Side-chain replacements in a minibinder against a Thermoprotei ferredoxin domain protein

The target is a 4Fe-4S ferredoxin iron-sulfur binding domain protein from Thermoprotei.

Target sequence: MEPRAEATRCVHCGFCEMVCPTYRLYRMRHYGPRGRLHIIANSDGLLSGEAYRSVMTCLACGACDTQCPAGIKIAEVIRGFKAELVKRALR

Starting binder: SKKIKRILKVNKKIYKELLKEAKKKKLSPKVIENVKLHIEDIESVLRLVRRYDSGKSPESIIKEFREQIKIRSENSLDFMFDIILNVIFQNN

Here is the predicted structure of the unmutated complex.
Amino acid sequence: MEPRAEATRCVHCGFCEMVCPTYRLYRMRHYGPRGRLHIIANSDGLLSGEAYRSVMTCLACGACDTQCPAGIKIAEVIRGFKAELVKRALR
Amino acid sequence: SKKIKRILKVNKKIYKELLKEAKKKKLSPKVIENVKLHIEDIESVLRLVRRYDSGKSPESIIKEFREQIKIRSENSLDFMFDIILNVIFQNN
Repeated sequence: MEPRAEATRCVHCGFCEMVCPTYRLYRMRHYGPRGRLHIIANSDGLLSGEAYRSVMTCLACGACDTQCPAGIKIAEVIRGFKAELVKRALR
Repeated sequence: SKKIKRILKVNKKIYKELLKEAKKKKLSPKVIENVKLHIEDIESVLRLVRRYDSGKSPESIIKEFREQIKIRSENSLDFMFDIILNVIFQNN
């Protein structure tokens, strides 16, 4: 599964934000699932600063997956992209 | 191994800050435990990297990494165990 291709399937409804602990904590879109998908969809595979924190603070709890009407396995997409970030940082 | 430790320490700091904020805002115990588990995962990887740097047998360390990957197959940090294993031991 290619994280960027999967992330572009997001329809931006926001249903996933209601159950995301980091969105509830920070109340900022990029600390919620759809904001992270947006970052992933538009990334060249390298992130820094707040965008890196946004993606890395996903807890992989999976709560958002049941809320996605497009059927995106959001936690898995974000996990795969985290792997790309770490690989790029270690090259 | 310097880059590995640096990345792990950065991520550990991020999760420690998140833990502080989650406790301050009184998020559920389940969320707080999840954040603590992420910190513990990072510490486990750091411990294995330090064993490698100290000259411990690569085979025993590879075995421990593989066992951790099996245990954490659904955890967001299992990618970190796998990537670090490949980087340290040049298995792709």

Every structure and outcome here is computed, and none has been measured in an experiment.

The first variant changes the binder's V to W at position 31 and S to Y at position 76, and it ranks worse than the start. V31 rests against target P21, and the indole reaches further, to T22 and L59, while Y76 only grazes the target. Meanwhile binder L18 leaves target T22, and binder H38 loses its hydrogen bond to the target's L59 backbone. The larger ring may be crowding its neighbours out.

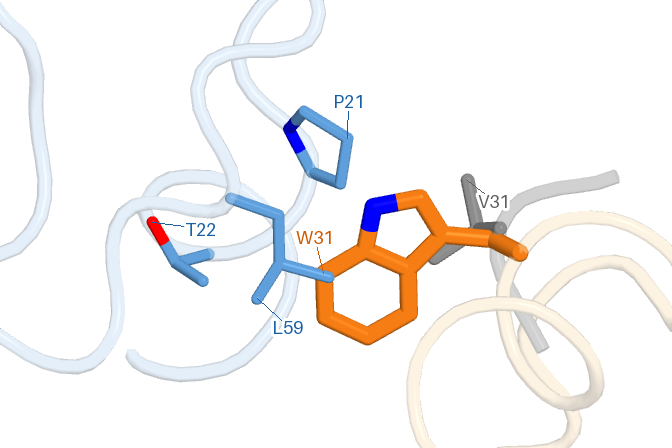
V to W at position 31 beside target P21, T22 and L59, with the old side chain gray, the new one orange and target residues blue. Dashes in these pictures mark polar contacts in a single prediction; the text goes by what most predictions agree on, which may be fewer bonds.

With K to W at position 3, E to V at position 21 and N to F at position 34, the binder is predicted to bind far worse and cannot be placed reliably. Of the original residues, only E21 had real contact, with target L25. All three replacements trade polar groups for hydrophobic ones, but the contacts do not reveal which matters.

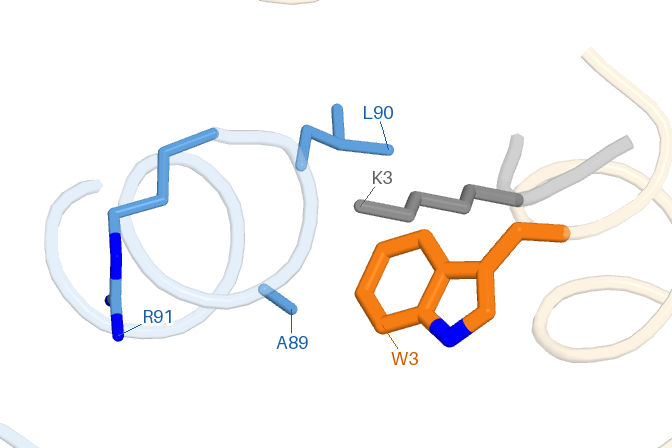
K to W at position 3 near target A89, L90 and R91, with the variant overlaid on the earlier pose.

Replacing I with T at position 14 and L with Y at position 27 also ranks far worse, leaving the binding mode uncertain. I14 lay against target Y52 and R53, and L27 against target L25. Threonine offers less nonpolar surface and tyrosine needs more room, so either could disturb the fit.

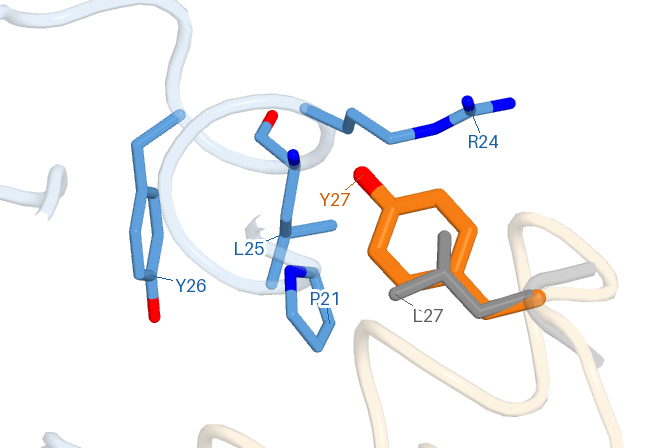
L to Y at position 27 with target P21, R24, L25 and Y26, the variant superposed on the earlier pose.

The next variant, D to E at position 78 with M to R at position 80, ranks worse. The longer acid gives up the salt bridge to target R79 and pairs with target K82 instead. M80 just brushed target V86, and arginine finds no lasting partner. Keeping the negative charge does not necessarily keep the same ion pair.

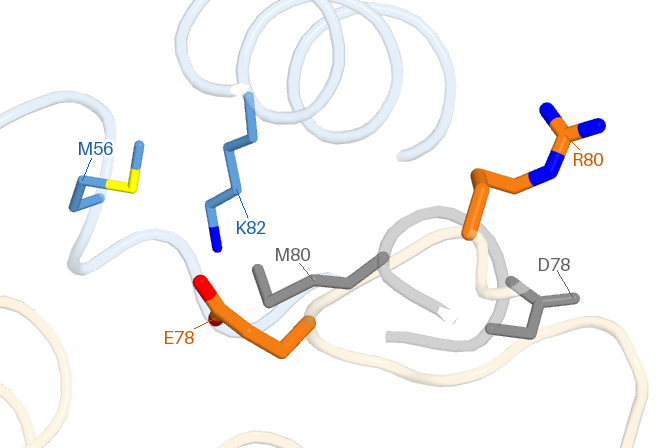
D to E at position 78 and M to R at position 80 with target M56 and K82, the old binder overlaid on the new pose.

N to V at position 11, together with L to M at position 27, leaves the ranking about the same, so the start remains the best design so far. Valine cannot make the hydrogen bond that N11 made to target Y52, while methionine keeps target L25 and also reaches P21. A loss and a gain may cancel, or neither may count for much.

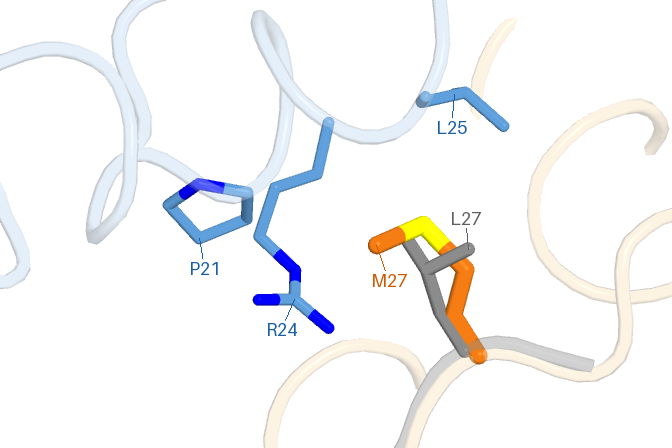
L to M at position 27 beside target P21, R24 and L25.

Predicted binding is worse after K to L at position 25 and D to E at position 78. Leucine lies against target L25 much as the lysine did. This time E78 has no stable partner, and binder V87 slips off target L90. Both glutamate variants so far lose the bridge to target R79, which suggests that aspartate's shorter reach suits it.

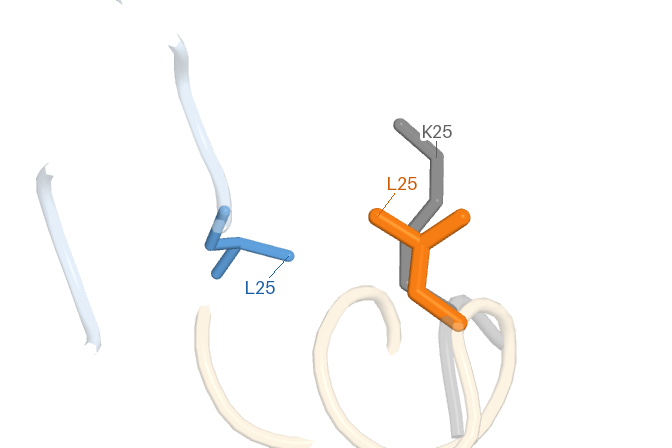
K to L at position 25 next to target L25.

A variant with E to G at position 21, L to A at position 27 and I to G at position 83 ranks worse. The first two replacements nearly let go of target L25, and the third strips away a side chain that covered target A83 and K87. Binder K25 gains a hydrogen bond to the target's L25 backbone, but H38 loses its own to L59. Lost packing is a likely cost, and glycine also tends to destabilize helices.

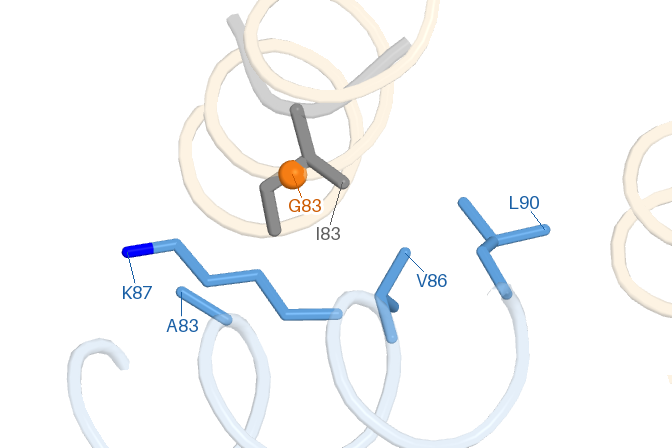
I to G at position 83 with target A83, V86, K87 and L90.

Changing Y to N at position 15, L to R at position 18 and V to I at position 35 ranks far worse, and no dependable complex emerges. Y15 lay over target M56 and L59 and hydrogen-bonded to the M56 backbone, L18 met target T22 and Y26, and V35 touched L59. Losing the ring and putting a charge into this largely nonpolar patch both look costly, though they cannot be separated.

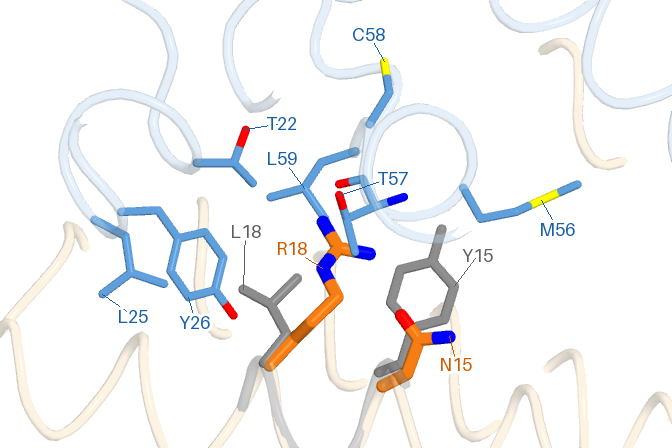
L to R at position 18 and Y to N at position 15 with target T22, Y26, M56 and L59, the variant overlaid on the earlier pose.

With N to S at position 11 and E to M at position 17, the binder is predicted to bind far worse, and its position is uncertain. These residues supplied the hydrogen bond to target Y52 and a salt bridge to target R53. Since the valine variant tolerated losing that hydrogen bond, suspicion falls on the missing acid, although serine may have its own cost.

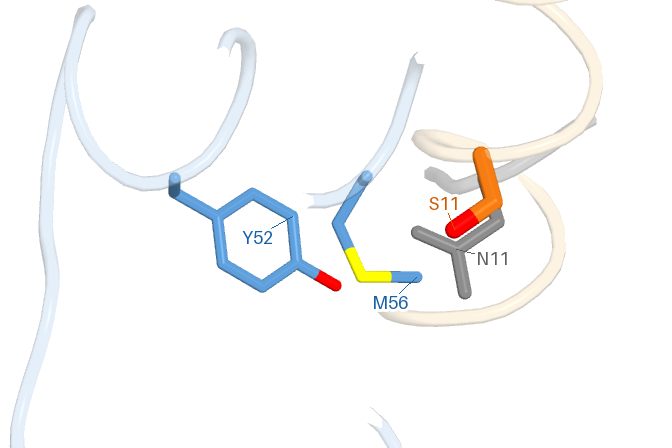
N to S at position 11 near target Y52 and M56.

The combination of K to Q at position 3, S to Q at position 73 and S to V at position 76 ranks worse. Q3 stays at the fringe of target A89 and L90, and the serines' faint contacts, including those with target R79, disappear. Such marginal changes do little to explain the result.

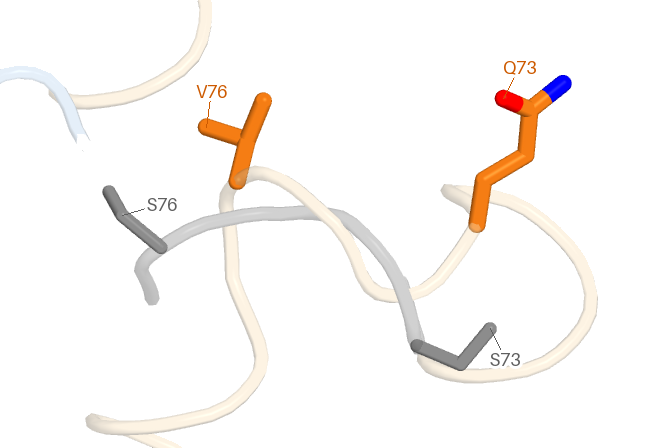
S to V at position 76 and S to Q at position 73, with the old binder overlaid on the new pose and no target residue near enough to show.

L to F at position 18 plus S to D at position 76 ranks far worse, with no trustworthy placement. Phenylalanine preserves the hydrophobic character, but its rigid ring may not fit where leucine met target T22 and Y26. Alternatively, the new charge may upset the binder loop near target L59 and A60.

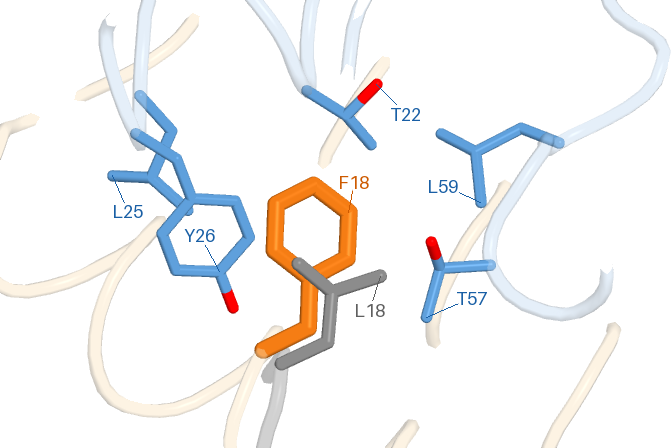
L to F at position 18 among target T22, L25, Y26, T57 and L59.

A variant carrying N to R at position 34, F to A at position 65 and M to F at position 80 is predicted to bind better and becomes the best design so far. N34 hardly reached the target, whereas arginine lies along L59 and hydrogen-bonds to the backbone of L59 and A60. Its long, donor-rich side chain is well suited to exposed loop carbonyls. F80 settles against target M56 and V86, and position 65 makes no steady contact before or after. Either new interaction could contribute, and all three replacements carry forward.

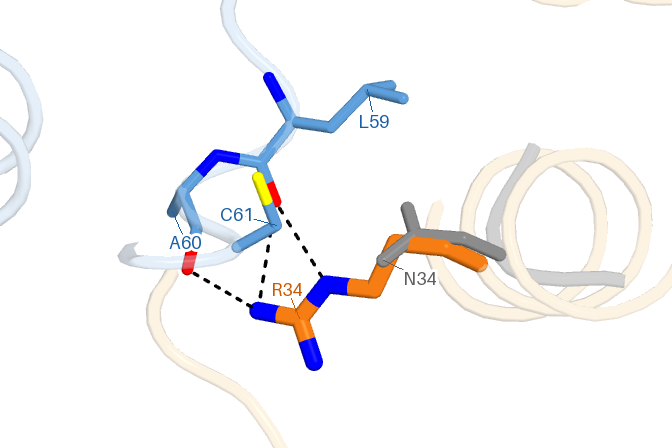
N to R at position 34 alongside target L59, A60 and C61.

On that background, I to V at position 83 and V to W at position 87 rank far better, and both join the best design so far. V83 keeps target V86 but releases target A83, which binder F79 now contacts. W87 meets target L90 as valine did, with a broader surface available. Binder E21 also gains target Y26, and binder S76 gains target A60. The paired size changes may let the whole binder seat more closely, though neither is tested alone.

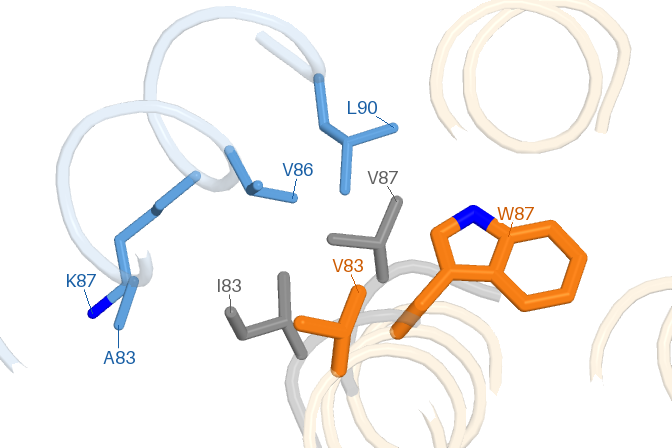
I to V at position 83 and V to W at position 87 with target A83, V86, K87 and L90.

Adding A to L at position 22, K to E at position 23 and S to P at position 76 ranks far worse. L22 gains contact with target L25, and position 23 remains off the interface. Proline leaves target A60, however, and binder D78 and D82 both lose their salt bridges to target R79, with D78 turning to K82. A constrained loop might shift the following helix, which carries both acids.

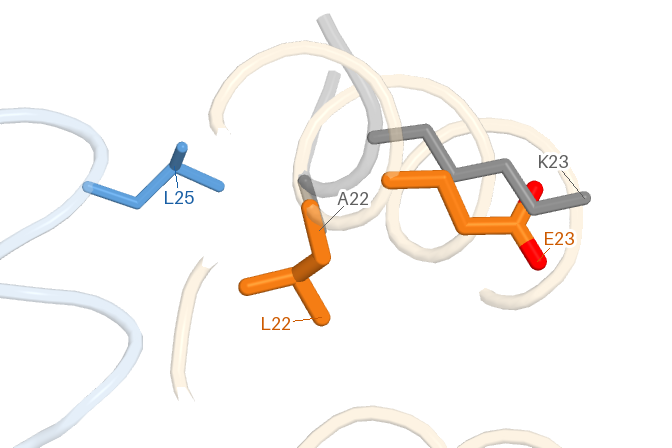
A to L at position 22 and K to E at position 23 near target L25.

The binder is predicted to bind far worse with E to D at position 21 and F to W at position 79. D21 retains target L25 and Y26 and even hydrogen-bonds to Y26. F79 was nestled among target R79, K82, A83 and V86, but tryptophan keeps only R79 and moves toward E76. Binder D82 loses its bridge to R79 as well, so the larger ring may fit poorly.

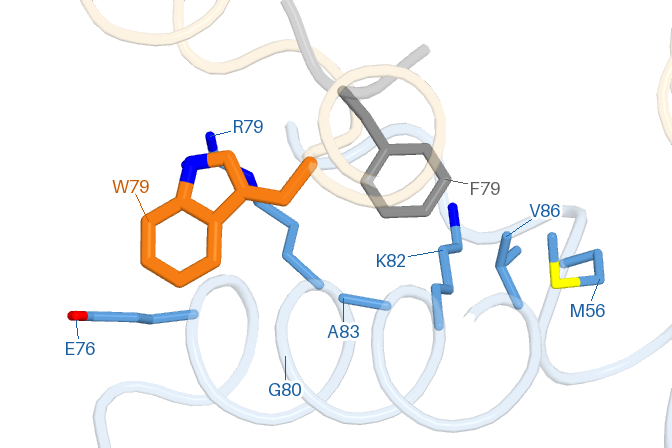
F to W at position 79 with target E76, R79, K82, A83 and V86.

Pairing K to E at position 70 with F to W at position 79 likewise ranks far worse. Here tryptophan keeps all of phenylalanine's partners, and position 70 has no regular contact. Further away, binder K3 loses target L90 and binder E21 loses target Y26. The shared tryptophan is the natural suspect in both variants, but its own contacts do not explain this outcome.

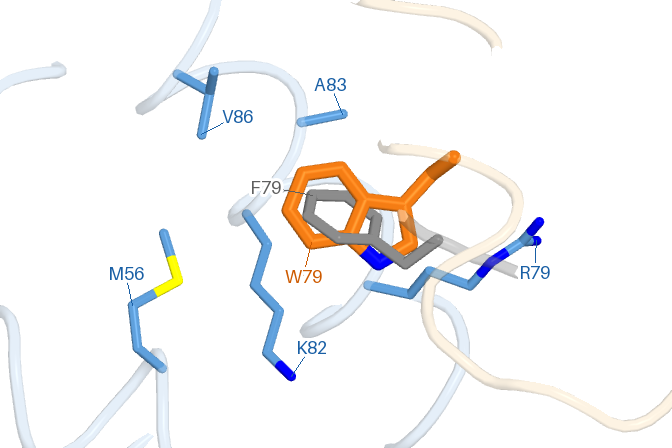
F to W at position 79 with target M56, R79, K82, A83 and V86.

R to Y at position 34, D to I at position 78 and F to L at position 80 together rank far worse. Tyrosine still lies against target L59 and C61, but arginine's backbone hydrogen bonds are gone, as is that of binder H38. Isoleucine cannot form the salt bridge to target R79, while position 80 is marginal both before and after. New hydrogen bonds from binder Y15 and S76 to target K82 apparently do not compensate.

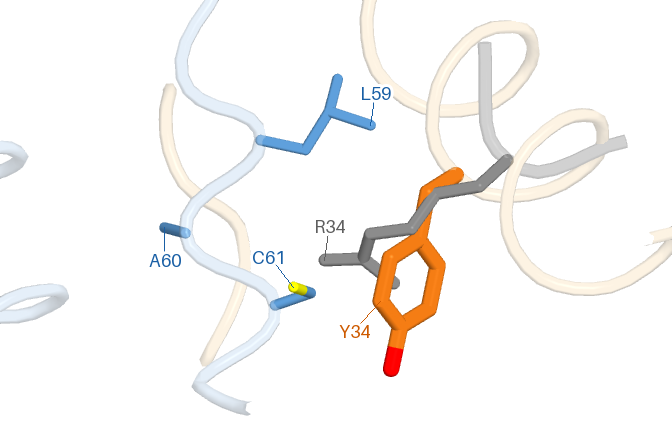
R to Y at position 34 beside target L59, A60 and C61.

With E to W at position 21, A to L at position 22 and D to E at position 78, predicted binding is far worse and the model cannot settle on a complex. Two bulkier side chains may crowd target L25 and Y26, and glutamate at 78 has already failed to hold target R79 in earlier variants.

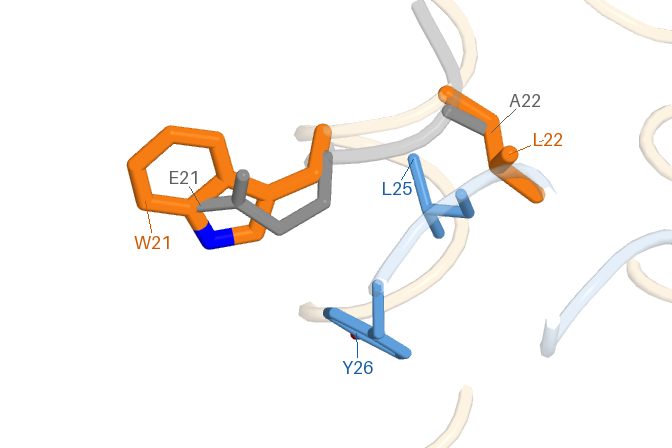
E to W at position 21 and A to L at position 22 near target L25 and Y26, with the variant overlaid on the earlier pose.

The best design overall carries R34, A65, F80, V83 and W87. It ranks far better than the start, and its interface is predicted with confidence.

Final binder: SKKIKRILKVNKKIYKELLKEAKKKKLSPKVIERVKLHIEDIESVLRLVRRYDSGKSPESIIKEAREQIKIRSENSLDFFFDVILNWIFQNN

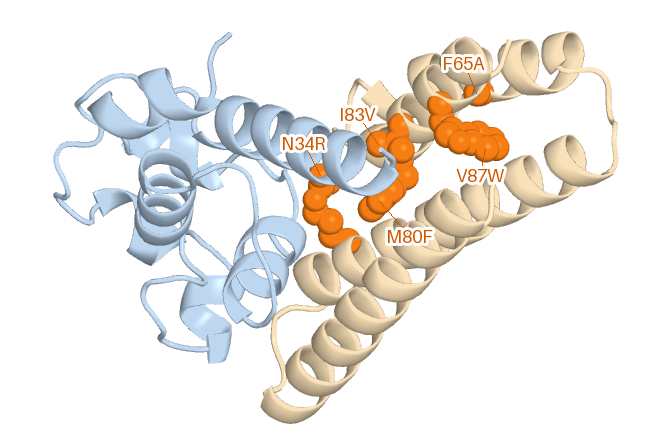
The final complex, with the target pale blue, the binder pale orange and the side chains that differ from the start as orange spheres.

The predictions favor well-fitted hydrophobic side chains over the target's nonpolar patches. Binder L18, L27 and V31 cover the region of target P21, T22, L25 and Y26, helped by E21 and K25, and methionine appears tolerable at 27. Binder I14 lies against target Y52 and R53, and Y15 covers target M56 and T57 while hydrogen-bonding to the nearby backbone. Along the target's C-terminal helix, the favored set is phenylalanine at binder position 79, valine at 83 and tryptophan at 87, with I4 and I7 also enclosing target L90.

The favored polar groups have specific partners. Binder R34 and H38 hydrogen-bond to the backbone of the target's L59 and A60 loop, with V35 against L59 and a small S76 beside A60. Binder D78 and D82 pair with target R79. The hydrogen bond from binder N11 to target Y52 seems more dispensable.

The predictions argue against extra bulk at binder positions 18, 31 and 79, glycine at 21 and 83, removing the acid at 17, and replacing S76 or D78, even with glutamate in the latter case. Each of these was tried only alongside other replacements, so the individual assignments remain inferences.